Target, a Bacillus 8-oxo-dGTP diphosphatase (possibly a single domain of it): MIVLSDLAGNKVELSFGRQAETNQIRHVLCITEYSGYWLCTNHKTRGIEFPGGKLEEGEKPEEAAKREIFEETGGEVGELTFIGQYKVISENEEFVKGVFYAVVKEIVSKNDYMETRGPVLVKHDILFEKLDESFSFIMKDGVVKKIIEYIKSEREANPFCS

Starting binder, a nanobody (VHH) of 119 residues: QVKLQESGGGLVQPGESLTLSCAVSVRLSDLDVVGWYRQAPGKQREMVASITRDGSTDYLDSVKGRFTVSRDNTKNTVKLQMNSLKPEDTAIYYCNAERDKGHLESDYWGQGTQVTVSS

Predicted starting complex, target first:
């Protein structure tokens, strides 16, 4: 378990792999790729970020991941892998986000992307540089960076994974 | 806890106007976005209009020029002025508020108010 703070001062308890009760997951964050790029979405108020959101009633985390990716980017998921989860803790609230790694096989153009302005393709290396104001606050702290480092480490440790 | 209560729905004729109101239990300055969503029978919920803390607005294309979202920070209310109403505007209208603080993402929904435009 890794403990860090986000830029808003919330405590974050990040765990990789299936560790604890996954029935506590109420939100998903989807580290998403398409055609050699990170596939992000442009949230209307927060800016550029990975797809994600709250589970709907009766929805499993895997279902929510696919739905949020499609709603916010038009992306049709071809591969979906559970990476882990993190608990966000503040003074009065806490909740758990499930983290997925997704590979999108096609992007369909849509008339409405809900709370976002649709897909944004981001070069892989830009997430390790200082992000400008077009990027969401949540992309700028150590949480997403730690998750990407884990994903890259796992893929290098198993050279037969593509 | 953030509580939202919609009012102002009803039955109207095509071309008429309605004003929806959303009363919010906290200061509007504590919320990042307040928005109006609607859901017609058999359809997915869709964003109609939104207003940010700094006053920026956004609208569904089909309502641009007819609907106006505004807020009154002293009364902690957000209003949706709906002009030139059409039968296709018939739906349950929901108020939604977002309070996002880093990775802590919270949103709150009202119970909805019915708007019916006779055909």
């Amino acid at each position: 378990m890794i403990v860090l703070s986000d830029l808003a001062g919330n405590k974050v308890e990040l765990s990789f792999g299936r560790q604890a009760e996954t029935n506590q997951i109420r939100h998903v964050l989807c580290i998403t790729e398409y055609s050699g790029y990170w596939l992000c979405t442009n949230h209307k108020t927060r800016g550029i970020e990975f797809p994600g959101g709250k589970l709907e009633e009766g929805e499993k985390p895997e279902e929510a991941a696919k739905r949020e990716i499609f709603e916010e980017t038009g992306g049709e998921v071809g591969e979906l892998t559970f990476i882990g989860q993190y608990k966000v803790i503040s003074e009065n609230e806490e909740f758990v986000k499930g983290v997925f790694y997704a590979v999108v096989k096609e992007i369909v153009s849509k008339n409405d992307y809900m709370e976002t302005r649709g897909p944004v393709l981001v070069k892989h290396d830009i997430l390790f540089e200082k992000l400008d104001e077009s990027f969401s606050f949540i992309m700028k702290d150590g949480v997403v960076k730690k998750i990407i480092e884990y994903i890259k480490s796992e893929r290098e440790a198993n050279p037969f994974c593509s | 806890q953030v509580k939202l209560q919609e009012s102002g729905g009803g039955l109207v004729q095509p071309g008429e106007s309605l004003t929806l109101s959303c009363a919010v239990s906290v200061r509007l300055s504590d919320l990042d976005v307040v928005g109006w969503y609607r859901q017609a029978p058999g359809k997915q919920r869709e964003m109609v209009a939104s207003i940010t803390r700094d006053g920026s607005t956004d609208y569904l294309d089909s309502v641009k020029g007819r609907f106006t979202v505004s807020r009154d920070n002293t009364k902690n209310t957000v209003k949706l002025q709906m002009n030139s109403l059409k039968p296709e505007d018939t739906a349950i209208y929901y108020c939604n508020a977002e309070r996002d603080k880093g990775h802590l993402e919270s949103d709150y929904w009202g119970q909805g108010t019915q708007v019916t435009v006779s055909s």

The site on the target combines strand residues, including D6, N10, H27, Y86, V88, F95, K97 and R117, with I138 and V143 in helices. Its loops contribute K44, T45, R46, S90, E93 and the stretch from N111 to E115, among others. Numbering runs sequentially along each chain and follows no antibody scheme.

Nothing here is measured: all structures and binding effects are computational predictions. Each variant is built on the working design, the best so far, and compared with it. The first working design is the starting nanobody, for which no reliable placement on the target emerges.

## Variant 1: L104->M

Incorporating L104->M in the binder's CDR3 is predicted to boost affinity. The leucine version has no dependable pose from which to read contacts. With methionine the binder settles, and the new side chain lies against the target's V88, I89, S90, E93 and F95.

Methionine is about as hydrophobic as leucine but is longer, unbranched and more flexible. That plausibly lets it follow a surface made of both nonpolar and polar residues. M104 enters the working design.

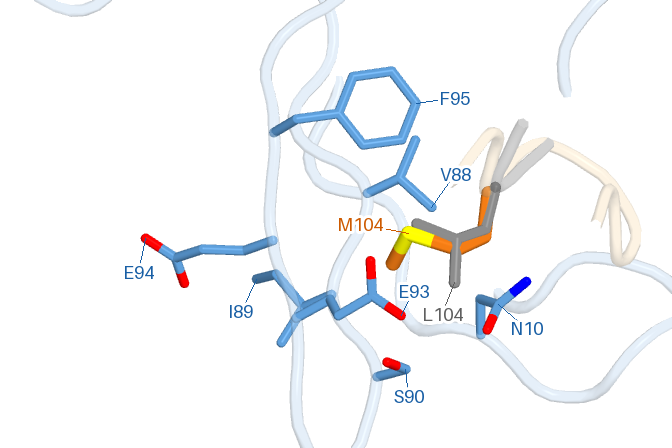
L104->M beside target V88, I89, S90, E93 and F95, with the old side chain in gray, the new one in orange and target residues in blue. Throughout, dashed lines are the polar contacts of just the one model drawn; a bond that most other predictions lack is treated as absent in the text.

## Variant 2: D100->P

The predicted annotation for D100->P is strongly affinity-reducing. In the working design, this CDR3 aspartate forms a salt bridge with the target's R46. With proline there, the binder can no longer be placed with confidence.

Proline offers arginine neither a charge nor a side-chain hydrogen bond, and its ring restricts the backbone. Either the lost polar contact or a reshaped loop could be responsible. D100 stays.

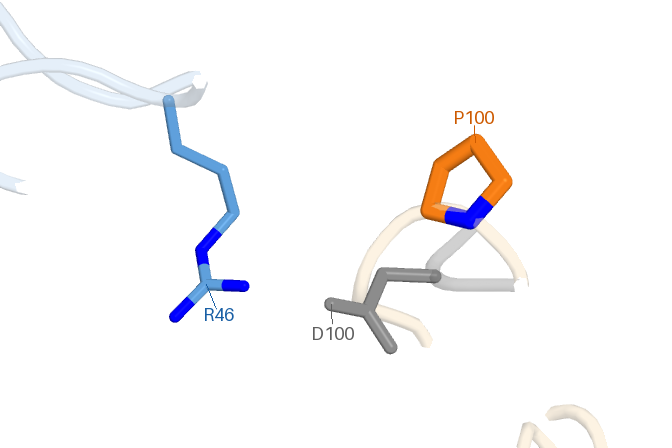
D100->P near target R46, with the variant laid onto the earlier design's pose.

## Variant 3: S56->E and E98->K

Together, S56->E and E98->K make the nanobody bind the target better in the prediction. S56, in CDR2, has no lasting contact with the target, whereas E56 reaches the target's R117 and forms a salt bridge. In CDR3, E98 sits close to the target's E115, one negative charge beside another. K98 turns that likely repulsion into a salt bridge.

Both replacements match a target charge with its opposite, but their shares of the gain cannot be separated. Both are carried forward.

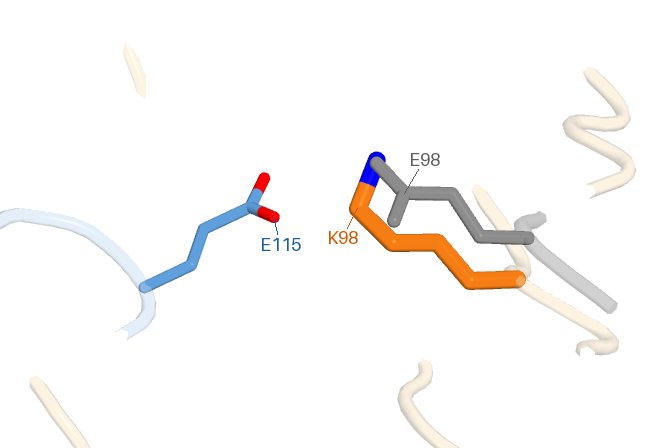
E98->K next to target E115.

## Variant 4: G102->Q

Against the working design, G102->Q is predicted to leave a much poorer binder. G102, in CDR3, only grazes the target's D6, A8, N10 and I138, and the glutamine variant has no trustworthy pose.

Light contact does not necessarily mean spare room. Glycine may let the loop pass close to the target, or adopt backbone angles that other residues find costly. The working design keeps G102.

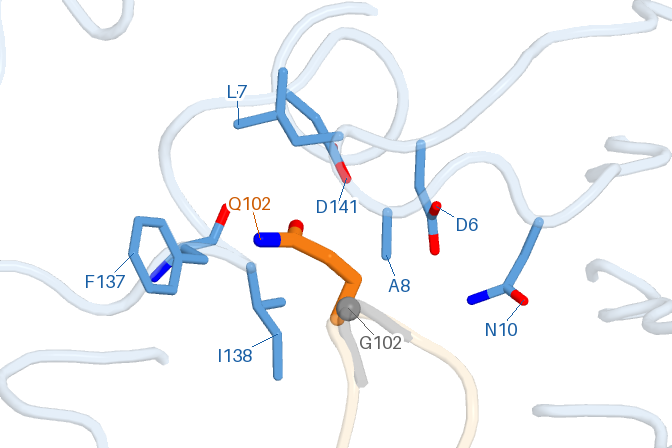
G102->Q among target D6, A8, N10, F137, I138 and D141.

## Variant 5: K98->Y and K101->V

Where K98->Y and K101->V are both made in CDR3, predicted affinity falls steeply. Beforehand, K98 pairs with the target's E115 and K101 makes a backbone hydrogen bond to the target's N10. Afterwards, no convincing arrangement of the complex remains.

Tyrosine cannot supply the positive charge that complements E115. Valine could in principle keep a backbone bond, although its branching near the main chain may alter the loop. The loss cannot be assigned to either replacement, and both lysines stay.

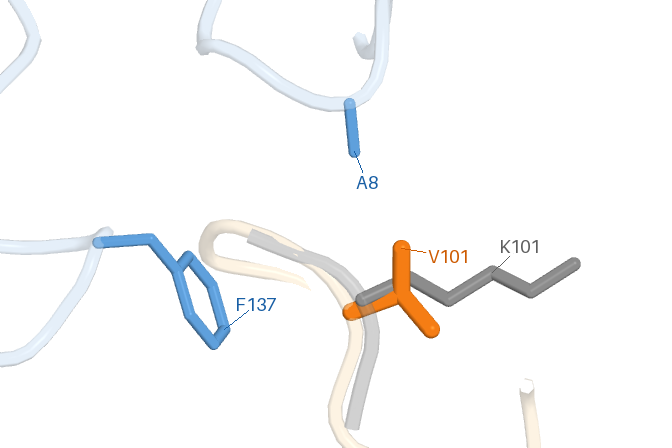
K101->V near target A8 and F137.

## Variant 6: G102->T

Incorporating G102->T is expected to reduce affinity sharply. The glycine's faint contacts with the target's D6, A8, N10 and I138 give way to a binder whose position is uncertain.

Threonine is shorter than glutamine and differently shaped, yet it too fares badly. This supports the inference that the position needs glycine's small size or backbone freedom. G102 is retained.

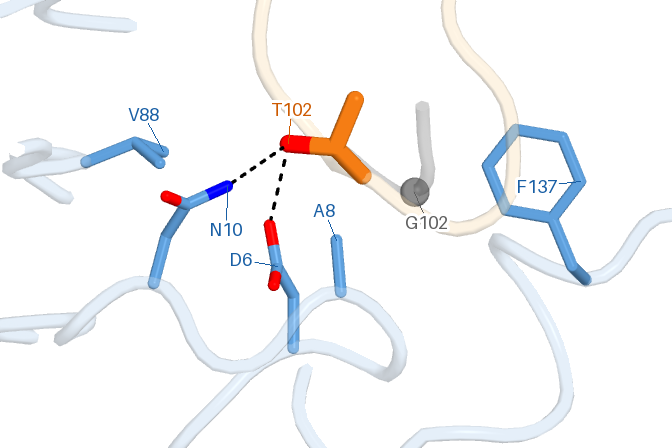
G102->T with target D6, A8, N10, V88 and F137.

## Variant 7: M104->V

For M104->V, the computed annotation is affinity-reducing. Methionine spreads across the target's V88, I89, S90, E93 and F95. Valine keeps F95 and touches N10 but gives up the rest, and the binder's neighbouring E105 stops resting against the target's H27.

Leucine, valine and methionine are all hydrophobic, so hydrophobicity alone does not explain the preference. Both branched residues trail methionine, which points to reach and flexibility. M104 stays.

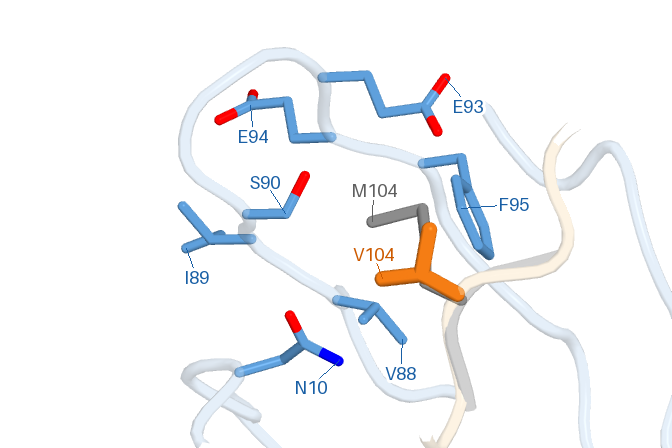
M104->V beside target N10, V88, I89, S90, E93 and F95.

## Variant 8: E56->W and D58->L

With E56->W and D58->L in CDR2, the nanobody is predicted to bind the target far worse. In the working design, E56 forms a salt bridge with the target's R117, and D58 forms another with the target's K44. The variant yields no credible pose.

Two acids facing basic residues become bulky hydrophobic side chains. Lost charge pairing and crowding are both possible causes, and this variant does not show whether each salt bridge matters individually. Neither replacement is kept.

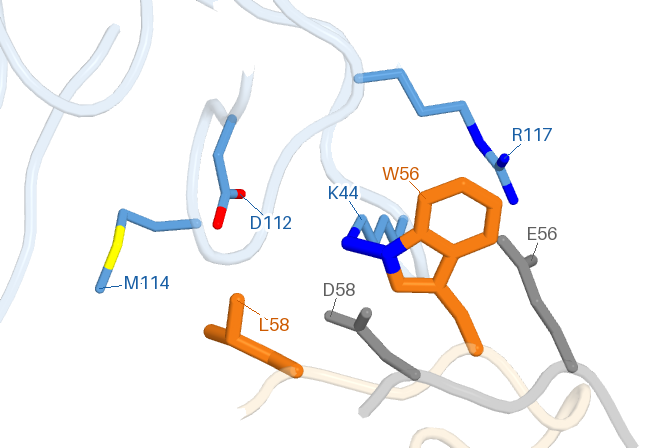
E56->W and D58->L near target K44, D112, M114 and R117.

## Variant 9: K101->W and E105->T

Compared with the working design, K101->W with E105->T is predicted to give a far poorer binder. K101 has its backbone hydrogen bond to the target's N10, while E105, also in CDR3, leans on the target's H27 and forms a salt bridge with its K97. With both replaced, the binder's placement becomes unreliable.

Threonine is too short and lacks the charge to reproduce the glutamate's role, and tryptophan may be hard to accommodate in the loop. Either could account for the drop. K101 and E105 remain.

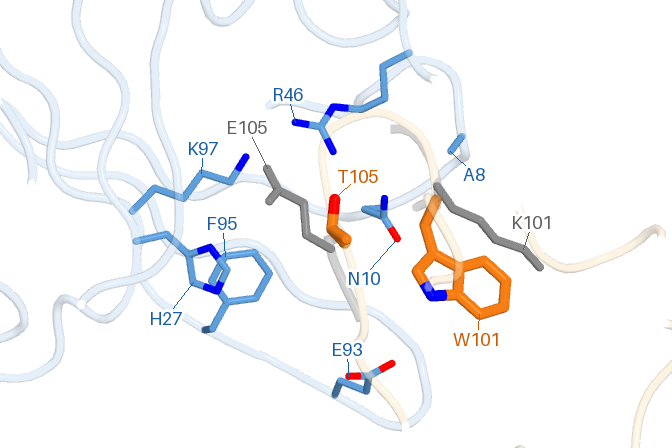
K101->W and E105->T near target N10, H27, R46, F95 and K97, with the variant laid onto the earlier design's pose.

## Variant 10: D58->G and D100->T

Where D58->G and D100->T are made, the binder's modelled affinity climbs. G58 gives up the salt bridge to the target's K44 and only brushes K44, D112 and M114. T100 stays against the target's R46, exchanging the aspartate's salt bridge for a hydrogen bond.

New contacts appear elsewhere. The binder's framework M47 now lies against the target's M114 and E115, and its CDR2 residue T52 meets K44. Removing the side chain at 58 may let this face sit closer, although neither replacement is isolated. Salt bridges can evidently be traded away when the surrounding fit improves. Both replacements join the working design.

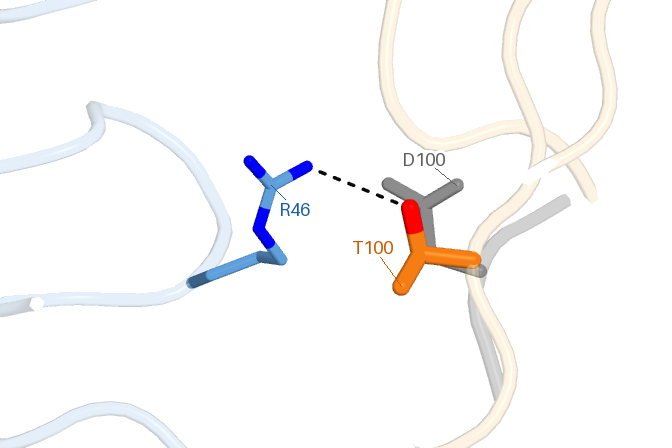
D100->T beside target R46.

## Variant 11: Y59->W

Incorporating Y59->W in CDR2 is predicted to reduce affinity. Y59 makes a backbone hydrogen bond to the target's D112, whereas W59 holds no persistent contact. The binder's M47 also leaves M114 and E115, and its T52 leaves K44.

The binder gains a salt bridge from E56 to the target's K44 and a hydrogen bond from Y108 to the target's E93, but these do not make up the difference. Since the bond lost at 59 involves the backbone, the larger ring probably acts indirectly, by shifting how this face sits. Y59 stays.

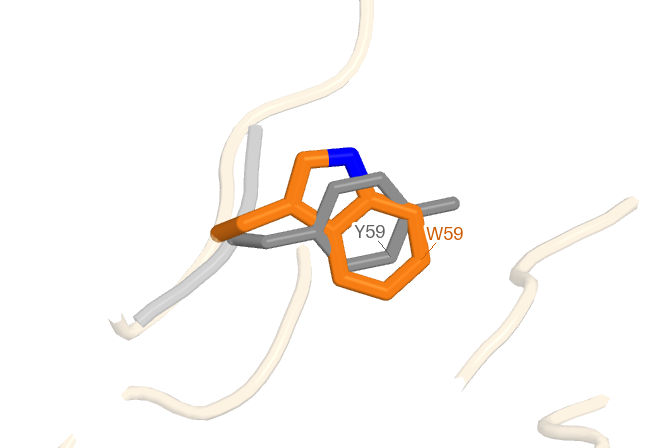
Y59->W, with the old binder laid onto the new pose and no target residue near enough to be drawn.

## Variant 12: Y59->D and T100->A

The pair Y59->D and T100->A is annotated as affinity-reducing in the prediction. D59 makes only glancing contact with the target's D112, without the tyrosine's backbone hydrogen bond. A100 has no hydroxyl to bond with the target's R46 and scarcely reaches it. The binder also loses the contacts of M47 with E115 and T52 with K44, along with T57's backbone hydrogen bond to K44.

An acid beside D112 may be repelled, and alanine removes a polar contact, so either could contribute. The working design is unchanged.

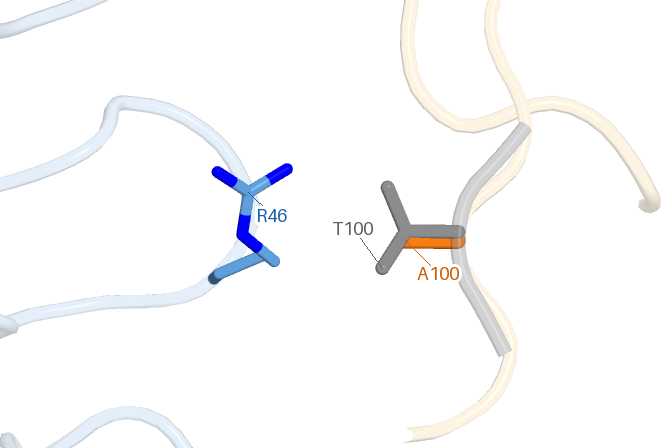
T100->A next to target R46.

## Variant 13: E105->Q

E105->Q is predicted to make the nanobody bind the target worse. Glutamine has nearly the shape of glutamate but no charge. The salt bridge to the target's K97 and the snug contact with H27 fade to slight touches of H27, R46, F95 and K97.

Farther away, the binder's D32 loses the target's T45, and its M47 loses M114 and E115. Hydrogen bonds appear from the binder's Q1 to the target's N92 and from Y108 to E93, without compensating. So conservative a replacement suggests that the charge itself helps hold the pose. E105 is kept.

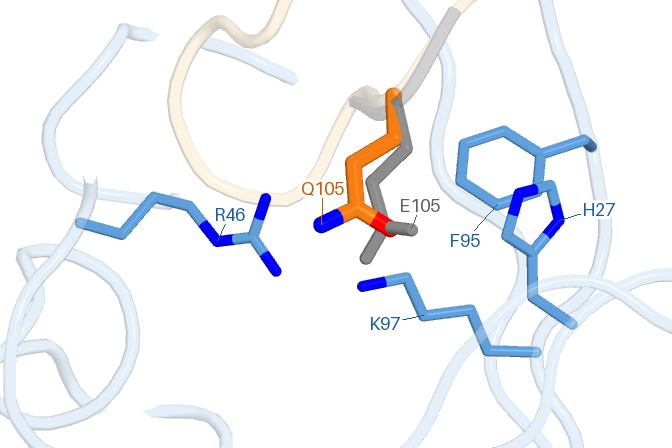
E105->Q among target H27, R46, F95 and K97.

## Variant 14: E105->Y

Against the working design, E105->Y is expected to leave a much weaker binder. Tyrosine fits against the target's H27, R46 and K97 but cannot form the glutamate's salt bridge. Elsewhere, the binder loses the Y59 backbone bond to D112, the D61 hydrogen bond to N111 and the M104 contact with S90.

Every replacement tried at 105 removes the negative charge. The ring's bulk may additionally displace the binder, which would explain why it fares worse than glutamine. E105 stays.

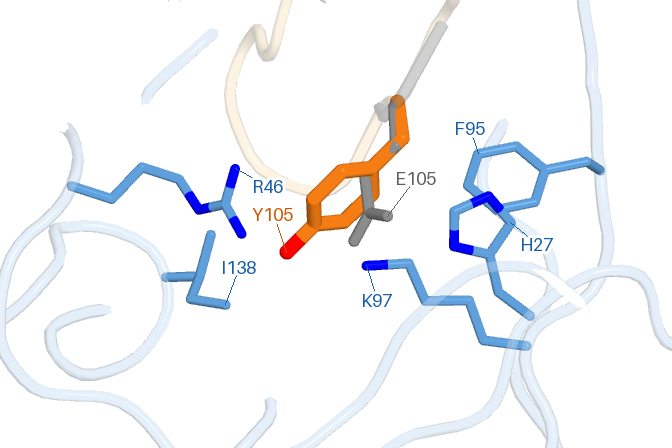
E105->Y with target H27, R46, F95, K97 and I138.

## Variant 15: G58->N

Where G58->N is made, computed affinity slips. Glycine lightly touches the target's K44, D112 and M114, while asparagine finds no regular partner. The binder's D32 loses T45 and its M47 loses M114 and E115. The bond from Y108 to the target's E93 appears again, and again accompanies a poorer result.

M47's contacts arrive with glycine at 58 and leave with asparagine, consistent with a side chain here obstructing close approach. G58 is retained.

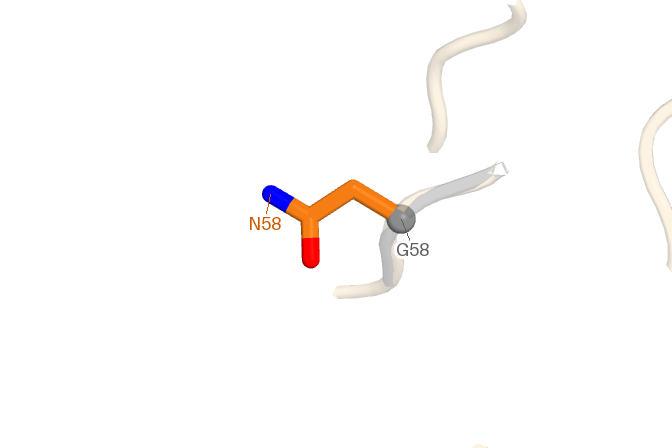
G58->N, with the old binder laid onto the new pose and no target residue close enough to be drawn.

## Variant 16: V33->I

Incorporating V33->I in CDR1 is predicted to boost affinity. Valine only skims the target's T45 and E115, whereas isoleucine makes firm contact with E115.

Isoleucine keeps valine's branching and adds one carbon, probably enough to close a small gap. Even a charged target residue such as glutamate has a nonpolar stem for a hydrophobic side chain to rest on. I33 is carried forward.

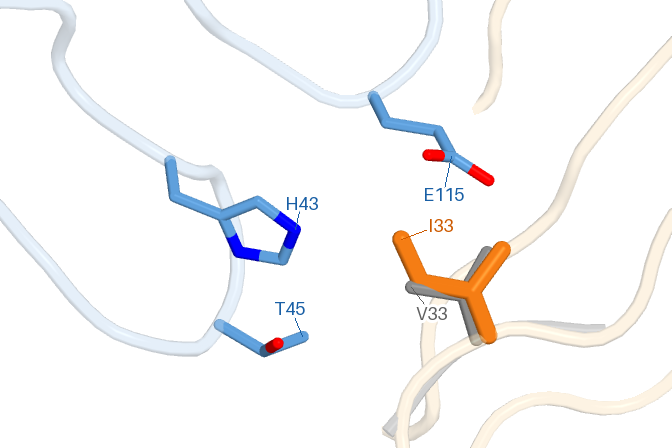
V33->I near target H43, T45 and E115.

## The resulting design

The best design overall carries V33->I, S56->E, D58->G, E98->K, D100->T and L104->M. It is predicted to bind far better than the start, and its interface is modelled with confidence.

Final sequence: QVKLQESGGGLVQPGESLTLSCAVSVRLSDLDIVGWYRQAPGKQREMVASITRDGETGYLDSVKGRFTVSRDNTKNTVKLQMNSLKPEDTAIYYCNAKRTKGHMESDYWGQGTQVTVSS

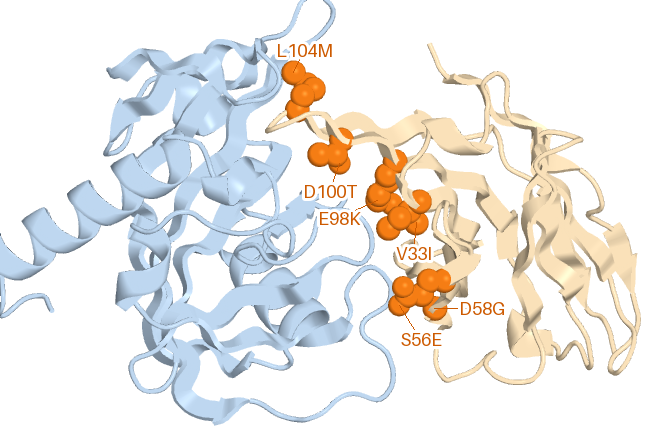
The whole final complex, with the target in pale blue, the binder in pale orange and side chains that differ from the start as orange spheres.

## What this target wants

The predictions favor a CDR3 that combines nonpolar fit with matched charges. At binder position 104 they prefer long, flexible methionine across the target's V88, I89 and F95. Beside it, H103 nestles against D6, Y86, V88, I138 and V143, with hydrogen bonds to Y86 and D141 and backbone bonds to D6 and K97, though no variant tests it. The clearest charge preference is an acid at 105 facing the target's K97. The favored design also has lysine at 98 facing E115, glutamate at 56 facing R117 and a small polar residue at 100 against R46, all introduced in pairs of replacements. Untested salt bridges join the binder's K64 to D112 and its D107 to K54.

Around the target's K44, T45 and D112 to E115, the predictions favor close approach: isoleucine at 33, glycine at 58 and tyrosine at 59, with M47 and T52 in contact. They disfavor side chains at 58 and 102, proline at 100, branched residues at 104, a neutral residue at 105, and tryptophan at 59. Both variants that replace K101 also fare badly, though each carries a second change. A new hydrogen bond or salt bridge is not enough for a predicted gain when the fit across the rest of the interface loosens.